Shaping a minibinder against a peroxiredoxin

The surface this binder covers is a patchwork of loops, strands and helical residues, where prolines and tyrosines lie among charged side chains. It belongs to a thioredoxin-dependent peroxiredoxin from Actinomycetes.

Target sequence: MNQEVVRVATGDAAPDFSLANQNGEIRSLSSFSGQGLVAFFYPAAGSPGCSKEAVDFQDSLGKFEALGFTIVGISPDSVAKLKSFEESHDLAFDLLSDPDMVVHHLYGAFGEKSIYGRVYRGPLRSTIILDKAGKVLQSLYNVKATGHANMLLKRLGGAQ

Starting 63-residue binder: QKLYKMTPEELEQFRPGMEEAAKYFPEAAELYQKAERGEITQNEFIRFMTLLLEAEEEAKEQQ

The predicted pose of the binder on its target:
């Protein structure tokens, strides 16, 4: 995976995608047309942080929807793993499988990380918020899981 | 895809992290076994390191 990674910015047309959700159903950007979209990228389903982030989004799902936004999670996990993740936490939004991280690269959710002093490039916890027309409203990279959904909800609720 | 060659020293370095990560991600153990057999690809190694880092980074955020 040696593709160039370019972060998206407010006003950009969001890149299209074609990914299977946890039920094997193909979703593209147009699957969410007519609504705002909160697309959160998370590194690995099942970690305590990714689980808390997903649960926090689920707990606020009705509030996001009242503001005109639907939610989608995107990760490198397999469809089967995402189905288990959905079931473990009673999630009610699409979880999209990007195992080759092509969509991570297109959205800029891929970058430098380190472990044991070893530097490598991998998936970044990121959130990209789109308007009804598929234009980027906000892009947030290297976010922390704790408190993230509530922070976004406050931003979106204050900006309508 | 090119295979990534892990040295015995790298395998030893990663083993404790793999054991901790496997508590959350059984896949970490599977990828480690592939690495021991010399069958891991570069993308699979990135996945492996990601799983280890997620287990470690979440532990650091606890009180």
């Amino acid at each position: 995976m040696n593709q160039e990674v370019v972060r998206v910015a407010t006003g950009d047309a969001a890149p299209d995608f074609s990914l299977a959700n946890q039920n094997g159903e193909i979703r593209s950007l147009s699957s969410f047309s007519g609504q705002g979209l909160v697309a959160f990228f998370y590194p690995a389903a099942g970690s305590p942080g990714c689980s808390k982030e997903a649960v926090d989004f689920q707990d606020s799902l009705g509030k996001f929807e009242a503001l005109g936004f639907t939610i989608v999670g995107i990760s490198p996990d397999s469809v089967a793993k995402l189905k288990s993740f959905e079931e473990s936490h009673d999630l009610a939004f699409d979880l999209l499988s990007d195992p080759d991280m092509v969509v991570h690269h297109l959205y800029g959710a891929f970058g430098e990380k380190s472990i044991y002093g070893r530097v490598y490039r991998g998936p970044l916890r990121s959130t990209i918020i789109l308007d009804k027309a598929g234009k980027v409203l906000q892009s947030l990279y290297n976010v922390k899981a704790t408190g993230h959904a509530n922070m976004l909800l406050k931003r979106l609720g204050g900006a309508q | 895809q090119k295979l990534y060659k892990m040295t015995p020293e790298e395998l030893e370095q990663f083993r404790p992290g793999m054991e901790e990560a496997a508590k959350y991600f059984p896949e970490a153990a599977e990828l480690y076994q592939k690495a021991e057999r010399g069958e891991i690809t570069q993308n699979e190694f990135i996945r492996f390191m990601t799983l280890l880092l997620e287990a470690e980074e979440e532990a650091k955020e606890q009180q």

Structures and effects on binding alike are a model's best guesses, computed rather than measured. Each variant is made from the parent sequence, the best design so far, and compared with it. Mutations and bare position numbers refer to the binder, and three-letter names to the target unless stated otherwise.

Problem: What does Y4E/F14D do? Loop position 4 hydrogen-bonds to Arg118, and position 14 in helix 1 rests against Tyr116 and Arg118.

Solution: The pair is predicted to be neutral, so the parent sequence stays. The new aspartate forms a salt bridge with Arg118, perhaps offsetting the bonds to that arginine lost at positions 4 and 10.

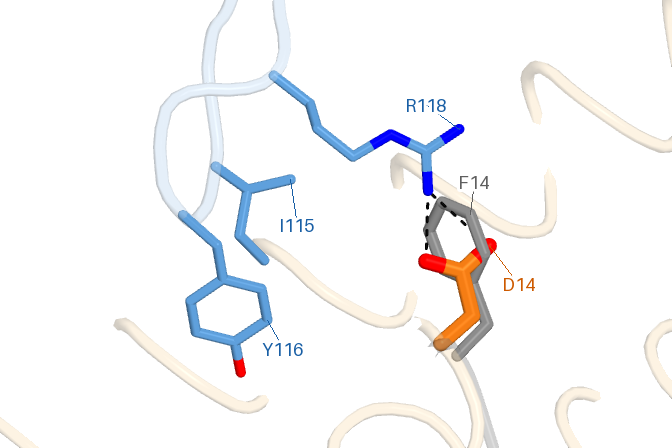
F14D beside Tyr116 and Arg118, with the old side chain gray, the new one orange and target residues blue. Dashes in these pictures mark polar contacts in a single prediction; the text counts only contacts that most of the models share.

Problem: How does M18Y/N43Q/L53H/E58D fare? Positions 18 and 43 lack steady contacts, while in helix 3, position 53 meets Lys113 and Ile115, and 58 meets Pro48.

Solution: It is predicted to be tolerated, but is not kept. The glutamine and aspartate hydrogen-bond to the backbones of Pro99 and Gly49, respectively, while the histidine gives up Ile115.

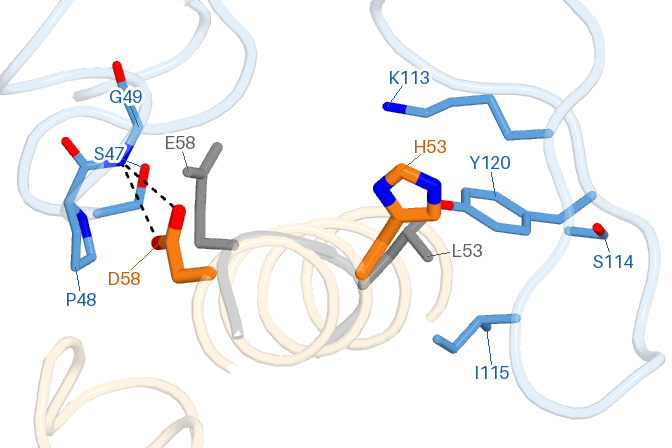
L53H/E58D near Lys113, Ile115, Pro48 and Gly49.

Problem: What about F14I/R47D/E54H/E56I? Position 14 covers Tyr116 and Arg118, and 56 grazes Ile115 and Tyr116. The binder's Arg47 and Glu54 form salt bridges with Asp77 and Arg125.

Solution: This variant is expected to hurt and is dropped. It cannot be placed reliably on the target, possibly because both charge pairs are disrupted.

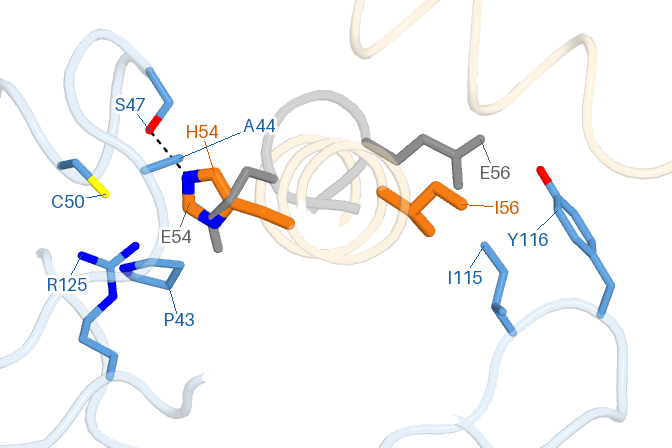
E54H/E56I with Pro43, Arg125, Ile115 and Tyr116.

Problem: What follows from F25T/F45D/M49I/L53Y? Loop position 25 touches Ala44 and Ser47, while 45, 49 and 53 together cover Lys113, Ile115, Arg118 and Tyr120.

Solution: The set is predicted to be harmless, leaving the parent sequence in place. A salt bridge from the aspartate to Arg118 may compensate for packing lost at 25 and 49.

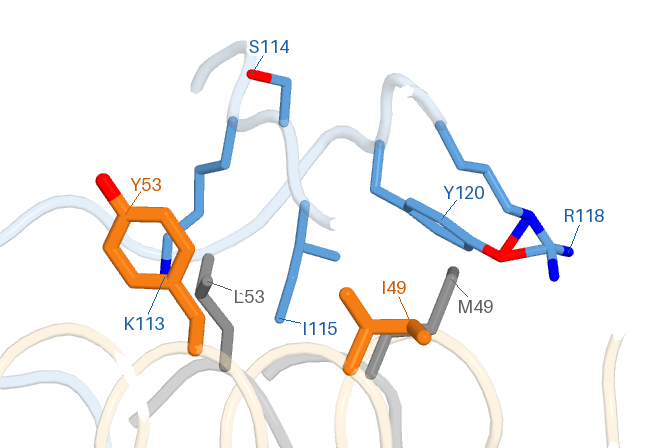
M49I/L53Y near Lys113, Ile115 and Tyr120.

Problem: What does P16A/L53F change? The proline in helix 1 has no lasting target contact, and the leucine lies against Lys113 and Ile115.

Solution: It is predicted to improve binding and becomes the parent sequence. The phenylalanine rests on Lys113, while position 56 picks up Ile115. Removing a proline may also steady helix 1, but neither mutation can take sole credit.

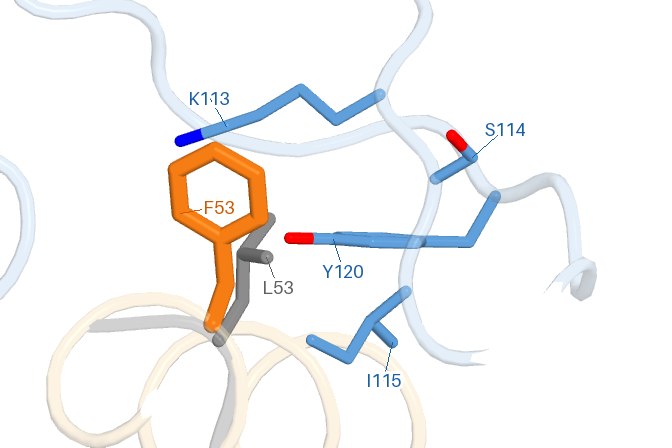
L53F beside Lys113 and Ile115.

Problem: How does F14H/I46M/E54Q/E58F compare? Position 14 contacts Tyr116 and Arg118, 46 skims the patch around Met101, 54 bonds to Ser47 and Arg125, and 58 touches Pro48.

Solution: Predicted to be deleterious, it is discarded. The methionine settles against Met101, Phe110 and Gly122, but 14 loses Tyr116, and 54 loses Ser47 and trades its salt bridge for a hydrogen bond. Those losses may outweigh the added packing.

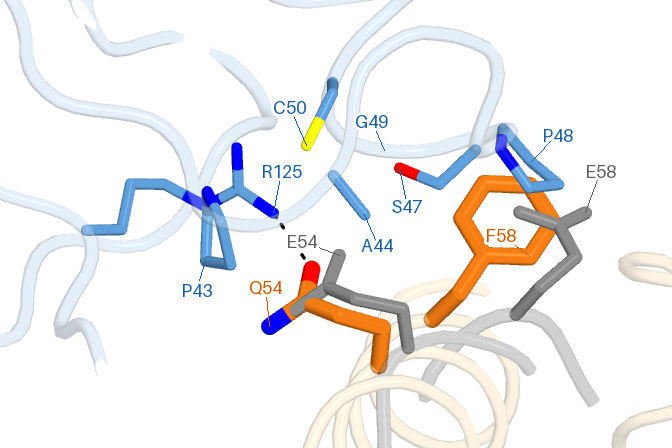
E54Q/E58F near Pro43, Pro48 and Arg125.

Problem: What happens with R47W/E54R, which replaces the salt-bridge partners of Asp77 and Arg125?

Solution: The change is predicted to be neutral and is not adopted. The new arginine sits near the like-charged Arg125, but the tryptophan spreads over Ala44, Pro76 and Asp77, and position 58 hydrogen-bonds to Ser47. These gains plausibly cover the cost.

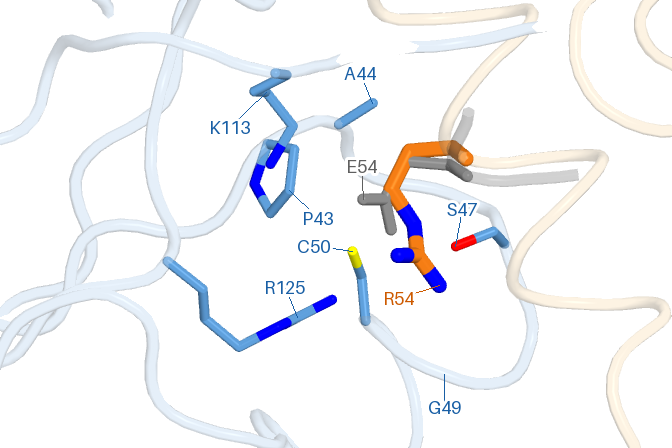
E54R beside Pro43, Ser47 and Arg125.

Problem: What comes of F53L/E58D, at positions touching Lys113 and Pro48?

Solution: It is expected to make little difference, and the parent sequence stands. The leucine regains Ile115 as 56 releases it, and the aspartate keeps Pro48. An aromatic ring at 53 therefore seems optional.

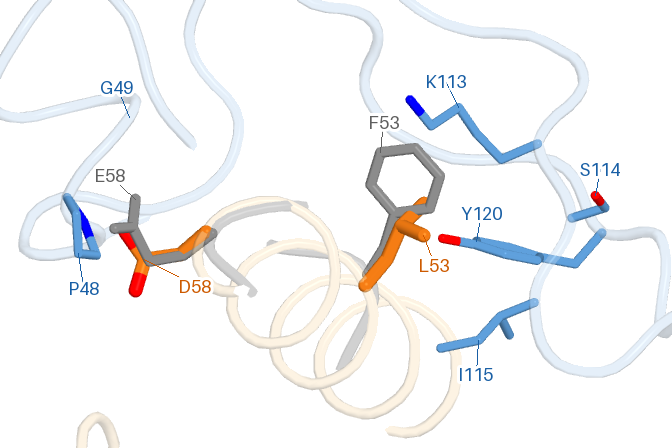
F53L/E58D with Lys113, Ile115 and Pro48.

Problem: How about G17W/M49L/L51E/E56W? Positions 17 and 51 only brush the target, 49 spans Ile115, Arg118 and Tyr120, and 56 meets Ile115.

Solution: This set is predicted to impair binding and is left behind. The new glutamate reaches Arg125, but the binder shifts, pulling the rings at 14, 24 and 25 off Arg118, Pro48 and Ala44. The new salt bridge apparently cannot repay that lost packing.

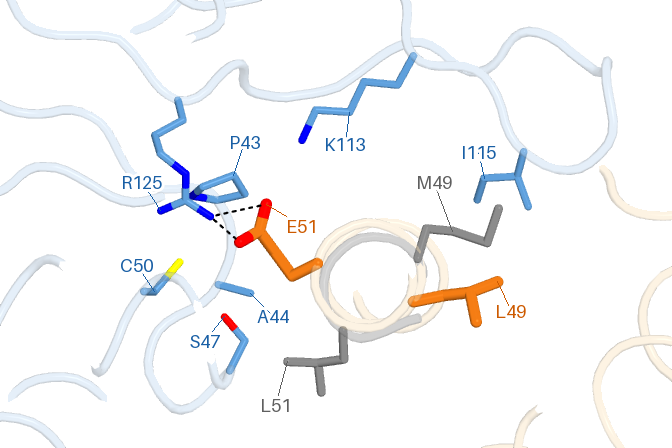
M49L/L51E near Ile115, Pro43 and Arg125, with the old binder laid onto the new pose.

Problem: What does F14Y/T50I do? The phenylalanine lies on Tyr116 and Arg118, and the threonine in helix 3 on Pro43 and Pro123.

Solution: The pair is predicted to be harmful and is not kept. The tyrosine loses Arg118, while the isoleucine retains both prolines, so the contacts offer no clear explanation.

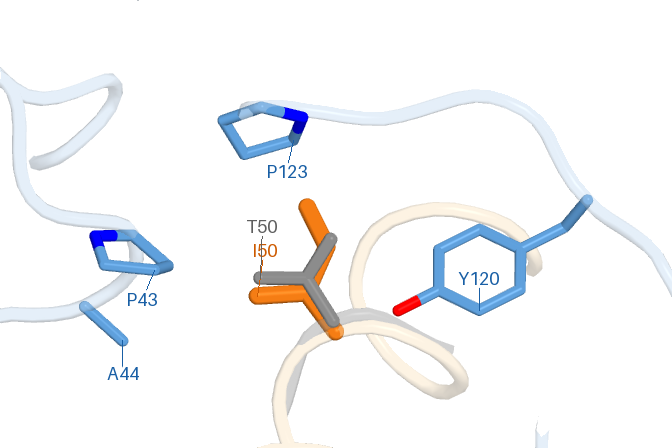
T50I beside Pro43 and Pro123.

Problem: And F14I/F45Y? Both original rings touch Arg118, and the one at 14 also meets Tyr116.

Solution: These mutations are predicted to be tolerated, though not carried forward. Both positions let go of Arg118, suggesting that this packing is dispensable and that its loss alone does not explain the previous variant.

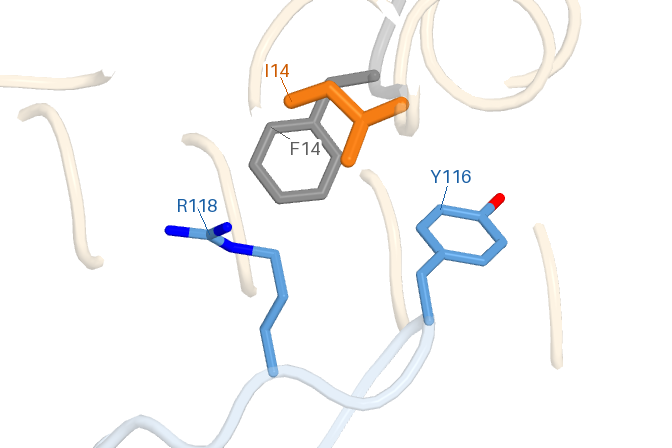
F14I with Tyr116 and Arg118.

Problem: What is the effect of K2E/N43G/I46V/F53H? Position 2 has no steady partner, 43 and 46 lightly touch the region around Asp100 and Met101, and 53 rests on Lys113.

Solution: The variant is predicted to be neutral and is set aside. The histidine keeps Lys113, and the other sites probably have little contact to lose.

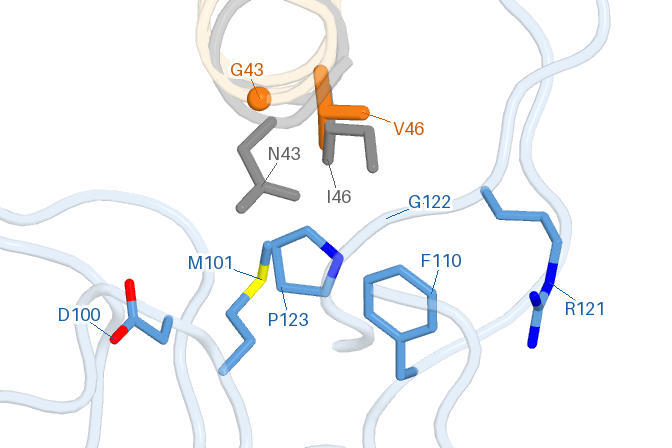
N43G/I46V near Asp100, Met101 and Pro123.

Problem: How does F53H/E56Q fare, where the old residues lean on Lys113 and Ile115?

Solution: It is predicted to be harmless, with no change of parent sequence. Both contacts survive, so the charge at 56 seems unnecessary here.

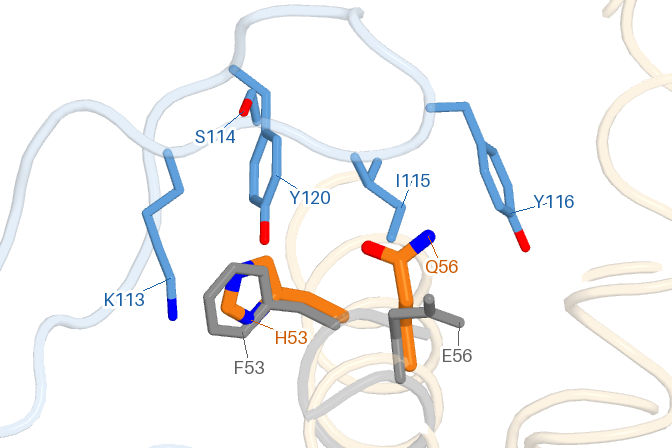
F53H/E56Q beside Lys113 and Ile115.

Problem: What about M49Q/E54T? The methionine spans Ile115, Arg118 and Tyr120, and the glutamate touches Pro43 and bonds to Ser47 and Arg125.

Solution: The pair is expected to hurt and is dropped. Of those partners, only Tyr120 and Pro43 remain. Glutamine may be too polar for its patch, and threonine too short to reach Arg125.

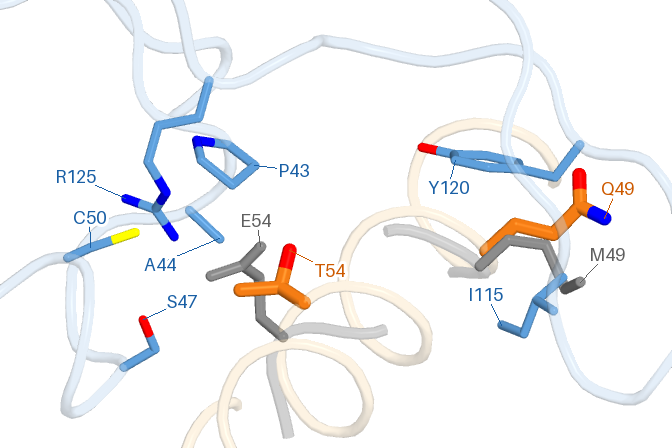
M49Q/E54T with Tyr120, Pro43 and Arg125.

Problem: What does M49F/L52I do? It replaces the same methionine and a helix 3 leucine that grazes Ile115 and Tyr116.

Solution: Predicted to be advantageous, it becomes the parent sequence. The phenylalanine lies across Lys113, Tyr120, Arg121 and Gly122, and the isoleucine meets Ile115. Positions 9 and 10 gain bonds to Arg118 and Tyr120. Fuller coverage of these strands may explain the gain.

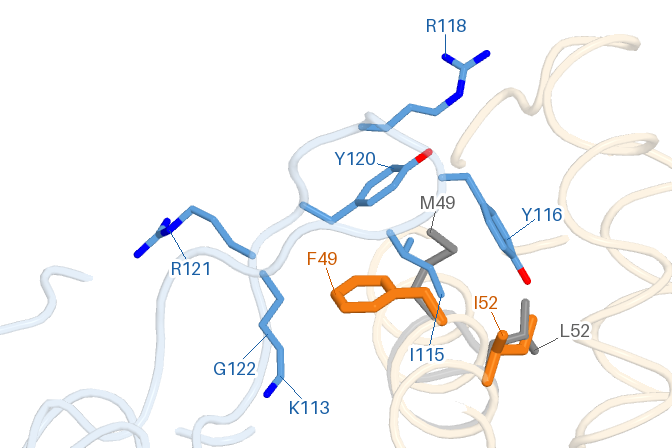
M49F/L52I near Lys113, Ile115 and Tyr120.

Problem: What follows from K5L/N43Q/F49M/E58D? Positions 5 and 43 lack steady partners, 49 holds the strand contacts just described, and 58 touches Pro48.

Solution: The set is predicted to be beneficial and is carried forward. The glutamine and aspartate hydrogen-bond to the backbones of Pro99 and Gly49, while the methionine returns to Arg118 and Tyr120. The backbone bonds may anchor helix 3, although they also appear in an earlier neutral variant, so context seems to matter.

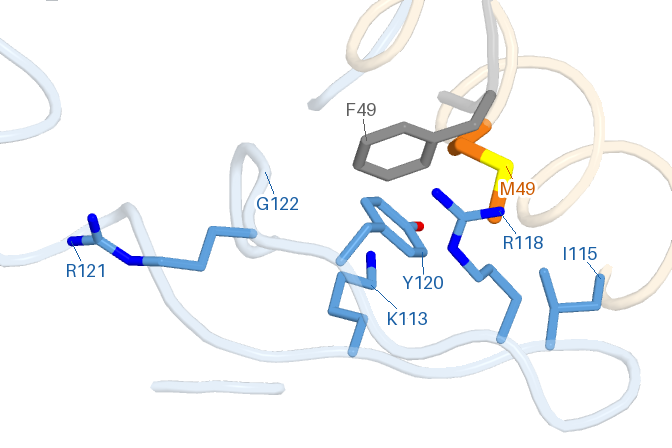
F49M beside Arg118 and Tyr120.

Problem: How does F14I/F25W/I52L/E61A compare? Position 14 covers Ile115, Tyr116 and Arg118, 25 lines the loop from Ala44 to Ser47, 52 touches Tyr116, and 61 hydrogen-bonds to Thr146.

Solution: It is predicted to be severely damaging and is discarded. The tryptophan bonds to the Ala45 backbone but covers less of the loop, 14 keeps only Tyr116, and the links from 61 to Thr146 and 56 to Tyr116 vanish. Since F14I appears in a tolerated variant, the other mutations or the combined losses are likelier causes.

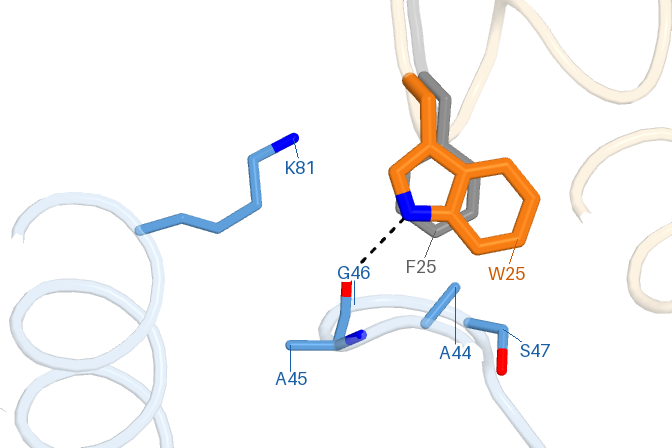
F25W beside Ala44, Ala45, Gly46 and Ser47.

The best design carries K5L/P16A/N43Q/L52I/L53F/E58D, which together are predicted to improve binding greatly over the start.

Final sequence: QKLYLMTPEELEQFRAGMEEAAKYFPEAAELYQKAERGEITQQEFIRFMTLIFEAEEDAKEQQ

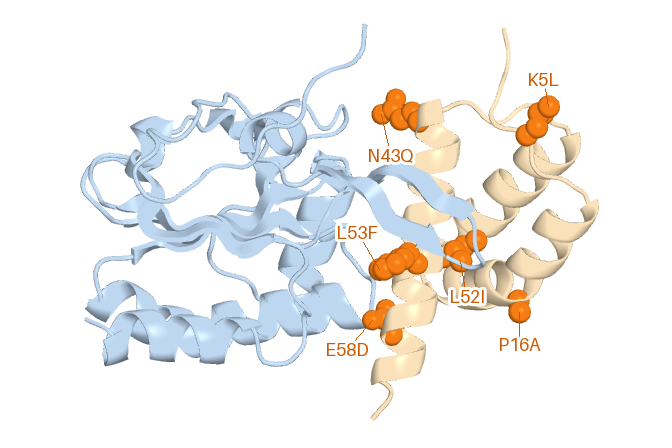
The final complex, with the target pale blue, the binder pale orange and side chains that differ from the start as orange spheres.

The predictions favor a binder whose helix 3 carries most of the interface, with hydrophobic side chains at 49, 52 and 53 against the stretch from Lys113 to Tyr120. Methionine or phenylalanine suits 49, the best design has isoleucine at 52, and 53 accepts leucine or several rings, including the more polar histidine. Aromatic residues at 14, 24 and 25 extend the coverage over Tyr116 and from Ala44 to Pro48.

Around that packing, the favored design has arginine at 47 for Asp77, glutamates at 10, 54 and 61 for Arg118, Arg125 and Thr146, and glutamine at 43 and aspartate at 58 for the target backbone. Because the mutations come in groups, the cautions are inferences: avoid removing the glutamate at 54 without compensating contacts, shrinking the reach of 49, or giving up packing at 14 and 25 together.